The chemical problem on this bacterial copper-binding protein was a face of strands and loops where methionines, flexible and greasy, lay among histidines and charged side chains. A binder had to cover nonpolar surface without burying polar groups unpartnered. The effects on binding described here, like the structures, were computed, and experiments might find otherwise.

Target: MKVNQLSALALAVCLGGFAQGAMAHALKCGDLNVAHPYAMPTLAGSKVGAAYFIAIKNNGKEADQLVGAKSDVASSVEIHEMSLDNNVMKMRAVPEVQLPAGYEVTFKHGQANGYHLMLIDLKKPLKQGDKFPVTLKFNRAGECQADVWVEAPKPDAHKH

Starting nanobody: QVQLQESGGGLVQAGGSLRLSCAASGSISRIFLVGWYRQAPGKEREFVATIFALVPPAYADSVKGRFTISRDNAKNTVYLQMNSLKPEDTAVYYCAVHDIRRPRGGDTEDYWGQGTQVTVSS

In silico complex, binder last:
Amino acid sequence: MKVNQLSALALAVCLGGFAQGAMAHALKCGDLNVAHPYAMPTLAGSKVGAAYFIAIKNNGKEADQLVGAKSDVASSVEIHEMSLDNNVMKMRAVPEVQLPAGYEVTFKHGQANGYHLMLIDLKKPLKQGDKFPVTLKFNRAGECQADVWVEAPKPDAHKH
Amino acid sequence: QVQLQESGGGLVQAGGSLRLSCAASGSISRIFLVGWYRQAPGKEREFVATIFALVPPAYADSVKGRFTISRDNAKNTVYLQMNSLKPEDTAVYYCAVHDIRRPRGGDTEDYWGQGTQVTVSS
Repeated sequence: MKVNQLSALALAVCLGGFAQGAMAHALKCGDLNVAHPYAMPTLAGSKVGAAYFIAIKNNGKEADQLVGAKSDVASSVEIHEMSLDNNVMKMRAVPEVQLPAGYEVTFKHGQANGYHLMLIDLKKPLKQGDKFPVTLKFNRAGECQADVWVEAPKPDAHKH
Repeated sequence: QVQLQESGGGLVQAGGSLRLSCAASGSISRIFLVGWYRQAPGKEREFVATIFALVPPAYADSVKGRFTISRDNAKNTVYLQMNSLKPEDTAVYYCAVHDIRRPRGGDTEDYWGQGTQVTVSS
């Protein structure tokens, strides 16, 4: 019965492959869902990297906070916020990110307001295709290990 | 101790193009944002575009699809390609470098250029 619906949707995308990929990149951490951790390849000569998530969703009934992160690829990890302040772009370290119950907080790149992780004093460059663990520390959910994938942005489709 | 010099401004007909350059000299940490801003007479300065690392840049809605920010690390230079220019784009354009110092969590050091005039005529 469900086979017909899947066949009709045929999502030619095919049934399990798409879903399995998404699940492989997502992490459940208590009531939190940490979607698709990724990082950019580093610039030549840079000792600093950046890591992102598509989102962190709090599916619980209680608020939580992201209060820290660490990874063996760097000497330290800081949580940074980008925002417009009086029409000037600012980036600063923050001690925590609020994760309200029932809400989704975005950590994607390319947004005028948002959060990301800064990887300080990288031990080796991050290259396309690398994977590395990051331990996230949440006040309520505790510590959780996310696997971060190093992936460059796709080429501009405009230029086919 | 960062010095920024904008160039590439001028007078252009509506629909035309200009490429602004922001050349940096002096010491910059490896953690920085580069932004373009503009100010028309009698108006507040407004955000135009920013670039950080190799991620897709961010743009003000008024310039999306027409302006492109890019960076040449070898020349320590950031560019703003401005296409399909409109009279409303007339302003002094400033580049800024927001240099993030260590140790953890401090305020950025902001460095501003002198500005370059862009005038778009009908």

Numbering runs sequentially along each chain, without an antibody scheme. All edits were to the binder.

At the start, binder Leu33 and Phe52 both met target Met91, while framework Tyr37, Phe47 and Trp112 covered the target's Leu84, Val88 and Met89.

## Trial 1

In the Arg30Gln/Ile31Thr variant, predicted recognition of the target was poorer. In CDR1, Ile31 had rested against target Val48, Met118 and Ile120, while Arg30 grazed Ser46. The variant could not be placed reliably. Smaller, polar threonine may have suited that greasy patch badly.

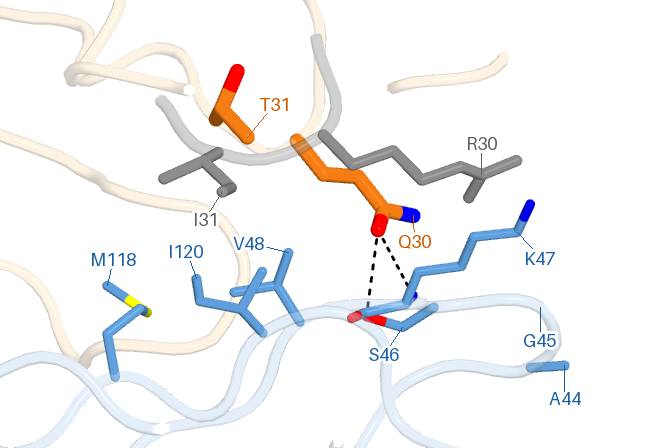
Arg30Gln/Ile31Thr near target Val48, Met118 and Ile120, with old side chains gray, new ones orange and target residues blue. Only one of the repeated predictions is pictured each time, with dashes for its possible hydrogen bonds; the text follows the consensus of the predictions, so the two can differ.

## Trial 2

The Val34Met/Pro57Ile/Ala58Ile variant was a keeper, predicted to bind better, and became the running best. In CDR2, Ile58 reached along target Gly110, Gln111 and Ala112, where alanine had only brushed Gly110. That coverage was the likeliest gain, since Ile57 hardly reached the target and CDR1 Met34 made no lasting contact.

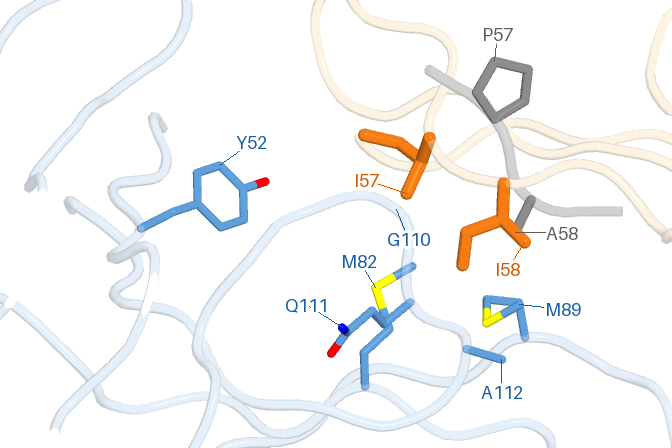
Ala58Ile and Pro57Ile near target Gly110, Gln111 and Ala112.

## Trial 3

Under Phe32Trp/Phe52Ile/Leu54Ile, the modelled interface became weaker. CDR1 Trp32 stayed against target Val48 and Met118. In CDR2, Ile52 kept target Met91 and found Met82 but gave up Ala50 and Met118, while position 54 lost Pro41 and Leu43. The β-branched replacements may have lacked reach.

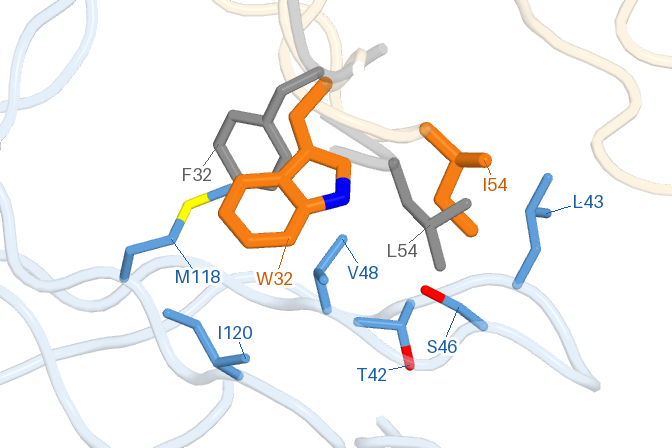
Leu54Ile and Phe32Trp near target Thr42, Val48 and Met118, with the old binder laid onto the new pose.

## Trial 4

I'd call Thr50Lys/Ala53Gly/Thr108Val a heavy loser for predicted binding. No dependable placement emerged. CDR2 Thr50 had lain against target Met89, whereas Ala53 and CDR3 Thr108 only skimmed the target. Burying lysine's charge beside methionine was a plausible cause.

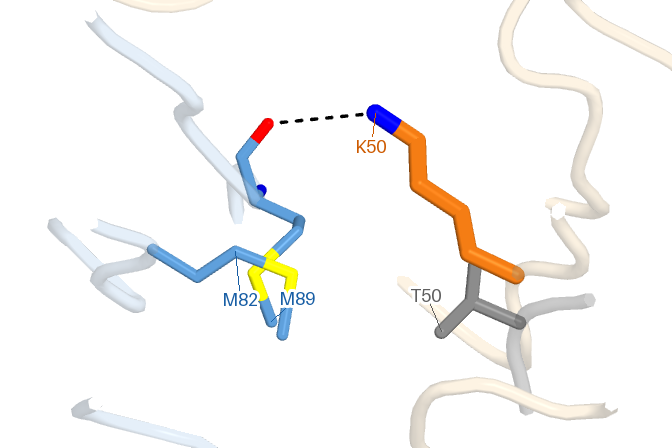
Thr50Lys near target Met82 and Met89.

## Trial 5

Bottom line on Phe32Asp/Phe52Thr/Ile100Phe: poorer predicted binding. The outgoing phenylalanines had covered target Met118 and its neighbours; their small polar replacements held nothing, and the binder moved. CDR3 Phe100 added target His80 and Met118 to its Met91 contact, apparently too little compensation.

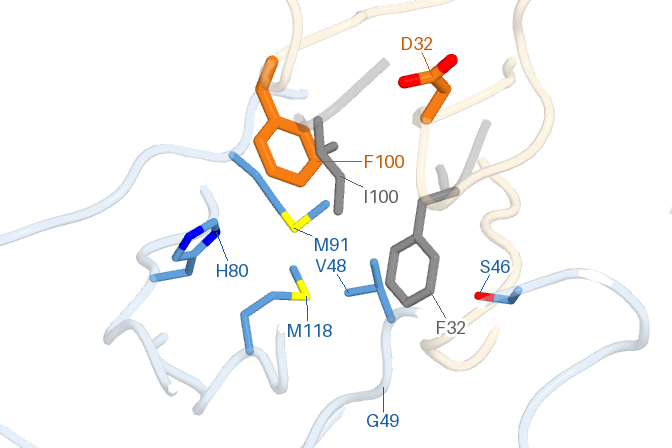
Ile100Phe and Phe32Asp near target Val48, His80, Met91 and Met118.

## Trial 6

In the Thr50Leu/Ile58Asn variant, predicted recognition was essentially intact. Leu50 touched target Met82 as well as Met89. Asn58 traded packing against target Gln111 and Ala112 for a hydrogen bond to the Gln111 backbone. The changes may have been individually neutral or offsetting, and neither was carried forward.

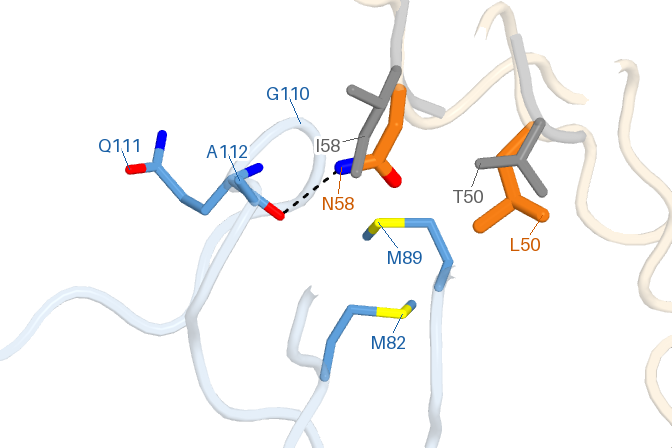
Ile58Asn and Thr50Leu near target Met82, Met89 and Gln111.

## Trial 7

The Ala53Gly/Ile58Thr variant was kept as the running best, with better predicted binding. Thr58 retained contact with target Gly110 and Ala112 and hydrogen-bonded to the Gly110 backbone. Threonine's methyl and hydroxyl plausibly suited a loop offering both packing and exposed backbone. Gly53 lost only a faint touch on target Leu43.

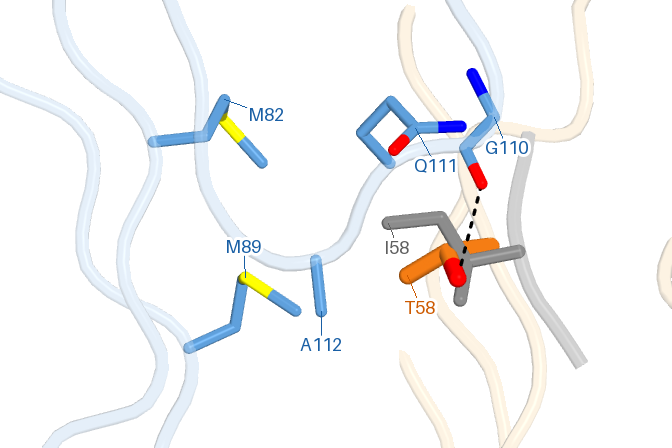
Ile58Thr near target Gly110, Gln111 and Ala112.

## Trial 8

Under Ile31Leu/Ile100Tyr, the computed interface weakened. Leu31 settled against target Met91 and Met118, dropping isoleucine's light contacts with Val48 and Ile120. Tyr100 stayed on target Met91 and added a hydrogen bond to its backbone. These contacts did not explain the decline.

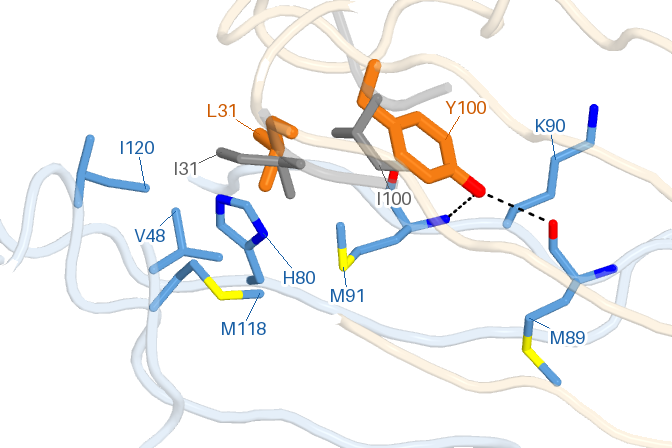
Ile31Leu/Ile100Tyr near target Val48, Met91 and Met118.

## Trial 9

I'd call Phe52Pro/Thr58Ile/Ile100Tyr a loser for predicted binding. Pro52 abandoned target Met91 and Met118, Ile58 could not supply threonine's hydrogen bond, and the binder sat differently. Tyr100 now hydrogen-bonded to target Glu78 and His80, but the CDR2 losses seemingly outweighed that.

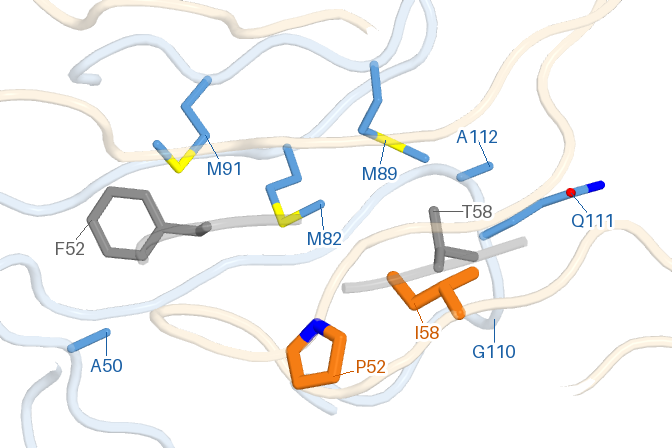
Thr58Ile and Phe52Pro near target Met91, Gly110 and Gln111.

## Trial 10

Bottom line on Val55Gly/Ile100Tyr/Pro103Ala: improved predicted binding, and a new running best. Where isoleucine had met only target Met91, Tyr100 also lay against His80 and Arg92 and hydrogen-bonded to Glu78 and His80, matching a mixed patch with ring and hydroxyl.

Gly55 loosened its hold on target Met40. CDR3 Ala103 left target Ala93, whose backbone now paired with binder Gly106. Removing proline may have let the loop settle; tyrosine's mixed history suggested that context mattered.

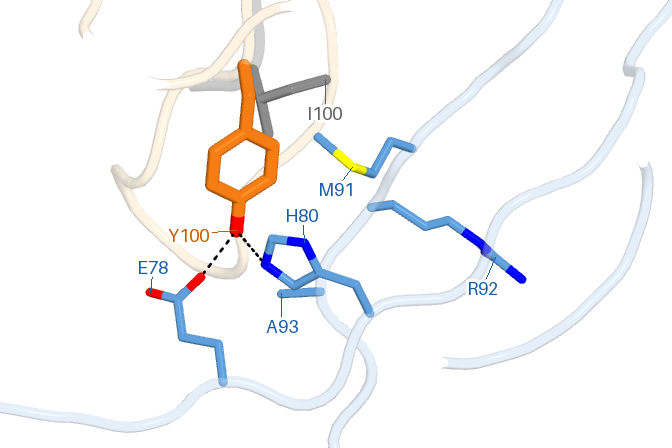
Ile100Tyr near target Glu78, His80, Met91 and Arg92.

## Trial 11

In the Pro56Phe/Tyr100Ser/Gly106Trp variant, predicted recognition was far poorer. CDR2 Phe56 exchanged target Met40 and His109 for Ala50 and Tyr52. Short Ser100 lost the bonds to target Glu78 and His80. Trp106 met target Arg92 but lost the Ala93 pairing, and binder Thr108 lost its bonds to target Met91. CDR3 appeared to have come unfastened.

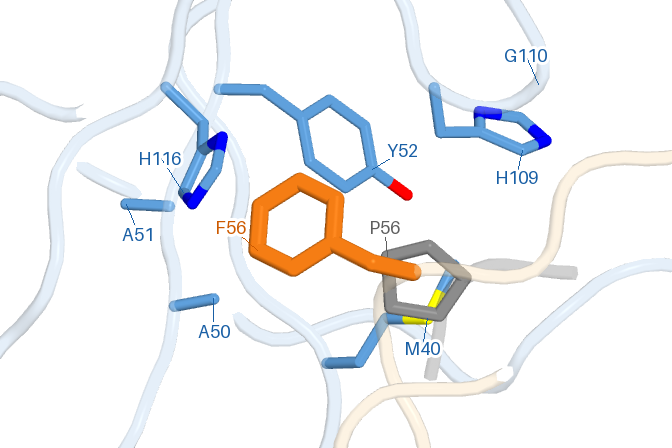
Pro56Phe near target Met40, Ala50, Tyr52 and His109.

## Trial 12

The Leu33Ile/Asp107Ser variant was predicted to bind better and took over as the running best. CDR1 Ile33 touched both target Met82 and Met91, where leucine by then reached only Met82. Its branching may have fitted the methionines better. CDR3 Ser107 kept aspartate's contact with target Arg92, without the charge.

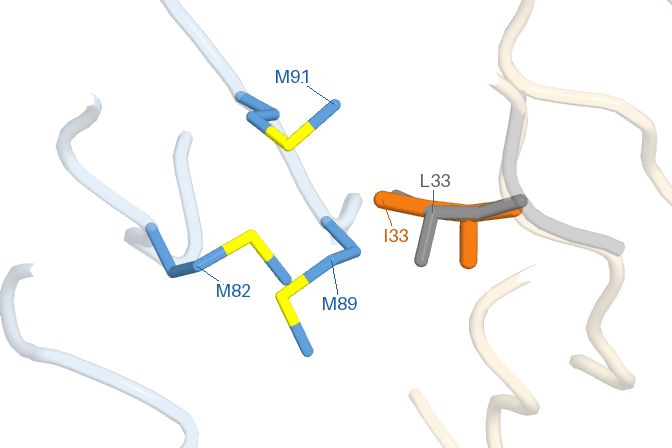
Leu33Ile near target Met82 and Met91.

## Trial 13

Under Tyr100Ile/Ser107Met, the modelled interface became much weaker. Ile100 retained only target Met91, having no hydroxyl for Glu78 and His80, and Met107 left Arg92. Purely nonpolar side chains seemed ill suited to this polar edge.

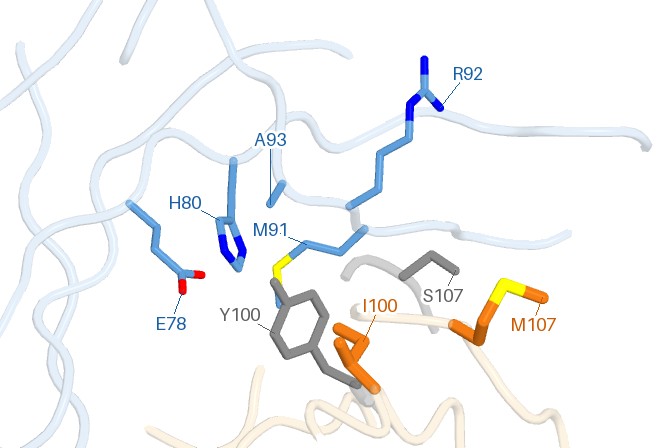
Tyr100Ile/Ser107Met near target Glu78, His80 and Arg92.

## Trial 14

I'd call Arg30Lys/Thr58Gln/Thr108Ile a severe loser for predicted binding. The variant had no trustworthy placement. Previously, Arg30 had formed a salt bridge with target Asp121, Thr58 had fitted against Met89 and the Gly110 loop, and Thr108 had bonded to the Met91 backbone through both backbone and side chain. Isoleucine lacked that hydroxyl, but any of the edits could have been responsible.

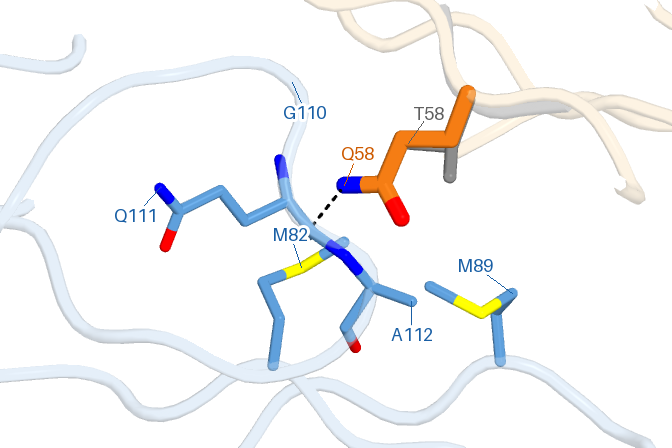
Thr58Gln near target Met89, Gly110 and Gln111.

## Trial 15

Bottom line on Ile31Leu/Phe52Tyr/Asp110Trp: much poorer predicted binding. The model could not settle on a complex. Binder Phe52 had nestled against target Met91, His116 and Met118, perhaps leaving no room for a hydroxyl. Binder Ile31 had covered target Val48 and Met118, and CDR3 Asp110 had grazed Val88 and Met89, so reshaping or crowding there was equally possible.

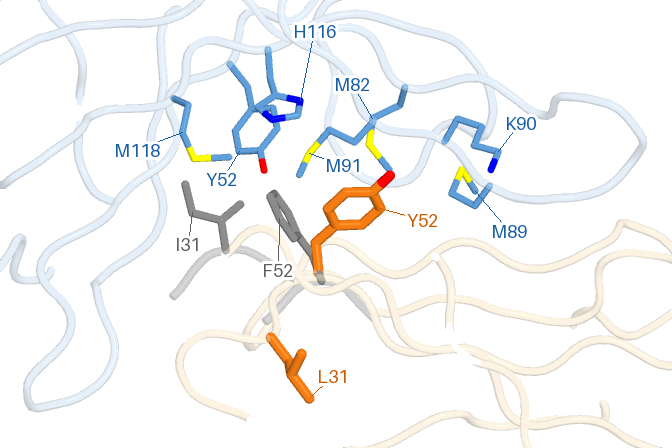
Phe52Tyr and Ile31Leu near target Met91, His116 and Met118, with the variant laid onto the earlier design's pose.

## Trial 16

In the Gly106Leu/Asp110Gln variant, predicted recognition was far poorer. Binder Gln110 remained peripheral, but Leu106 lost the backbone pairing with target Ala93. Binder Tyr100 also lost its bond to target His80, and Thr108 its backbone pairing with Met91, suggesting a disturbance along CDR3.

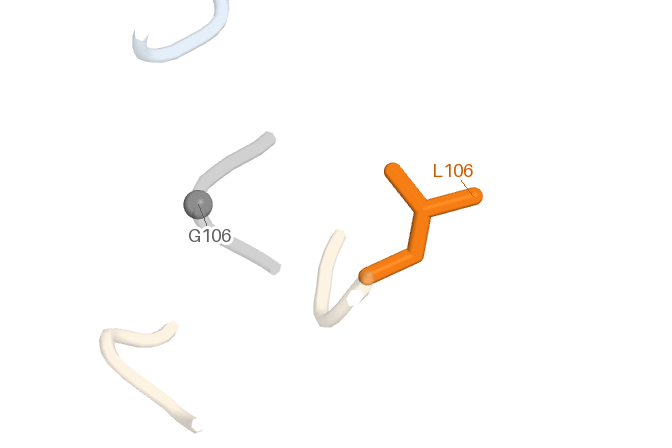
Gly106Leu with the old binder laid onto the new pose and no target residue close enough to draw.

## Trial 17

The Leu54Pro/Gly106Phe variant was dropped, with worse predicted binding. Pro54 exchanged target Val48 for Ala50 while keeping Gly49 and Met118. Phe106 preserved the pairing with target Ala93 and reached Glu78, so that bond did not require glycine. The contacts left the decline unexplained, though proline may have strained CDR2.

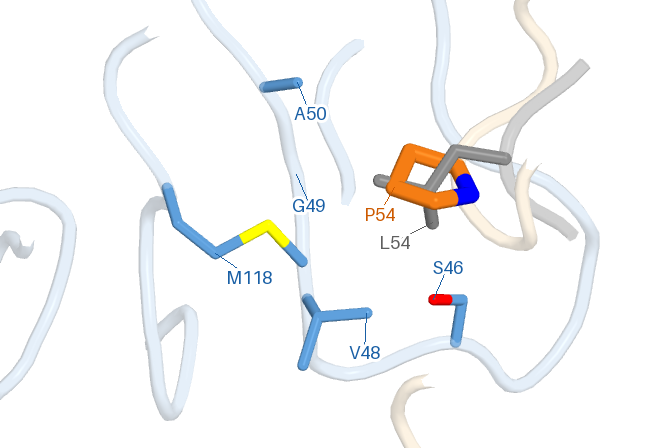
Leu54Pro near target Val48, Gly49, Ala50 and Met118.

## Trial 18

Under Tyr100Leu/Gly106Lys/Thr108Ser, the computed interface became far weaker. Leu100 touched target Val48 and Met91 but lost tyrosine's hydrogen bonds, Lys106 let go of Ala93, and Ser108 only brushed Met91. The binder repositioned, probably for want of these CDR3 anchors.

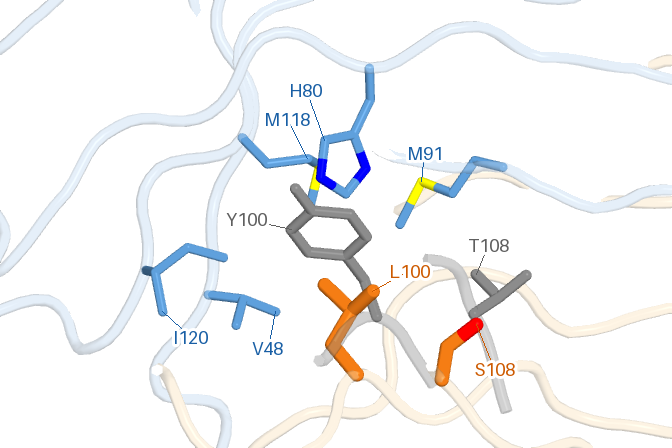
Tyr100Leu and Thr108Ser near target Val48, His80 and Met91, with the old binder laid onto the new pose.

## The resulting design

The best design came from trial 12 and carried Leu33Ile/Val34Met/Ala53Gly/Val55Gly/Pro57Ile/Ala58Thr/Ile100Tyr/Pro103Ala/Asp107Ser. Its predicted binding was far better than the start's, with a confidently modelled interface.

Final nanobody: QVQLQESGGGLVQAGGSLRLSCAASGSISRIFIMGWYRQAPGKEREFVATIFGLGPITYADSVKGRFTISRDNAKNTVYLQMNSLKPEDTAVYYCAVHDYRRARGGSTEDYWGQGTQVTVSS

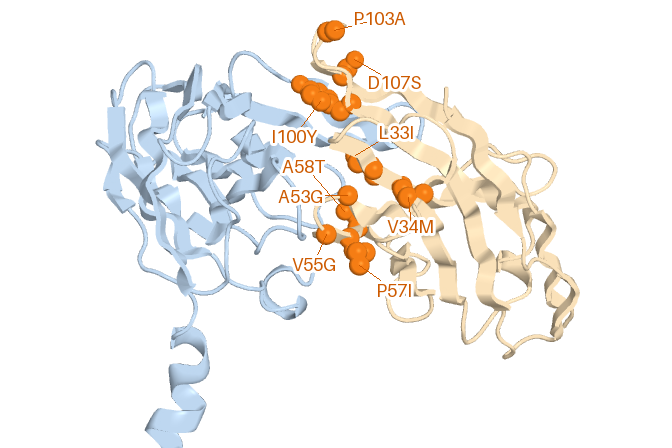
The whole final complex, with the target pale blue, the binder pale orange and side chains differing from the start as orange spheres.

## What the target wants

Edits always came in groups, so single-position preferences remain inferences. The predictions favored nonpolar cover for the target's Met82, Met91, Met118 and Val48, supplied by binder Ile31, Ile33, Phe52 and Leu54. The unedited framework aromatics Tyr37, Phe47 and Trp112 covered target Leu84, Val88 and Met89.

Around that core, they favored hydrogen bonding combined with close fit: binder Tyr100 at target Glu78 and His80, binder Gly106 and Thr108 along the backbone of target Ala93 and Met91, and a compact threonine at binder position 58 against the target's Gly110 loop. Binder Arg30 and Arg102 supplied charges opposite target Asp121 and Glu78.

They disfavored variants that replaced binder Phe52, put lysine at 50 or enlarged Gly106, and, once CDR3 was anchored, those that replaced Tyr100 or Thr108.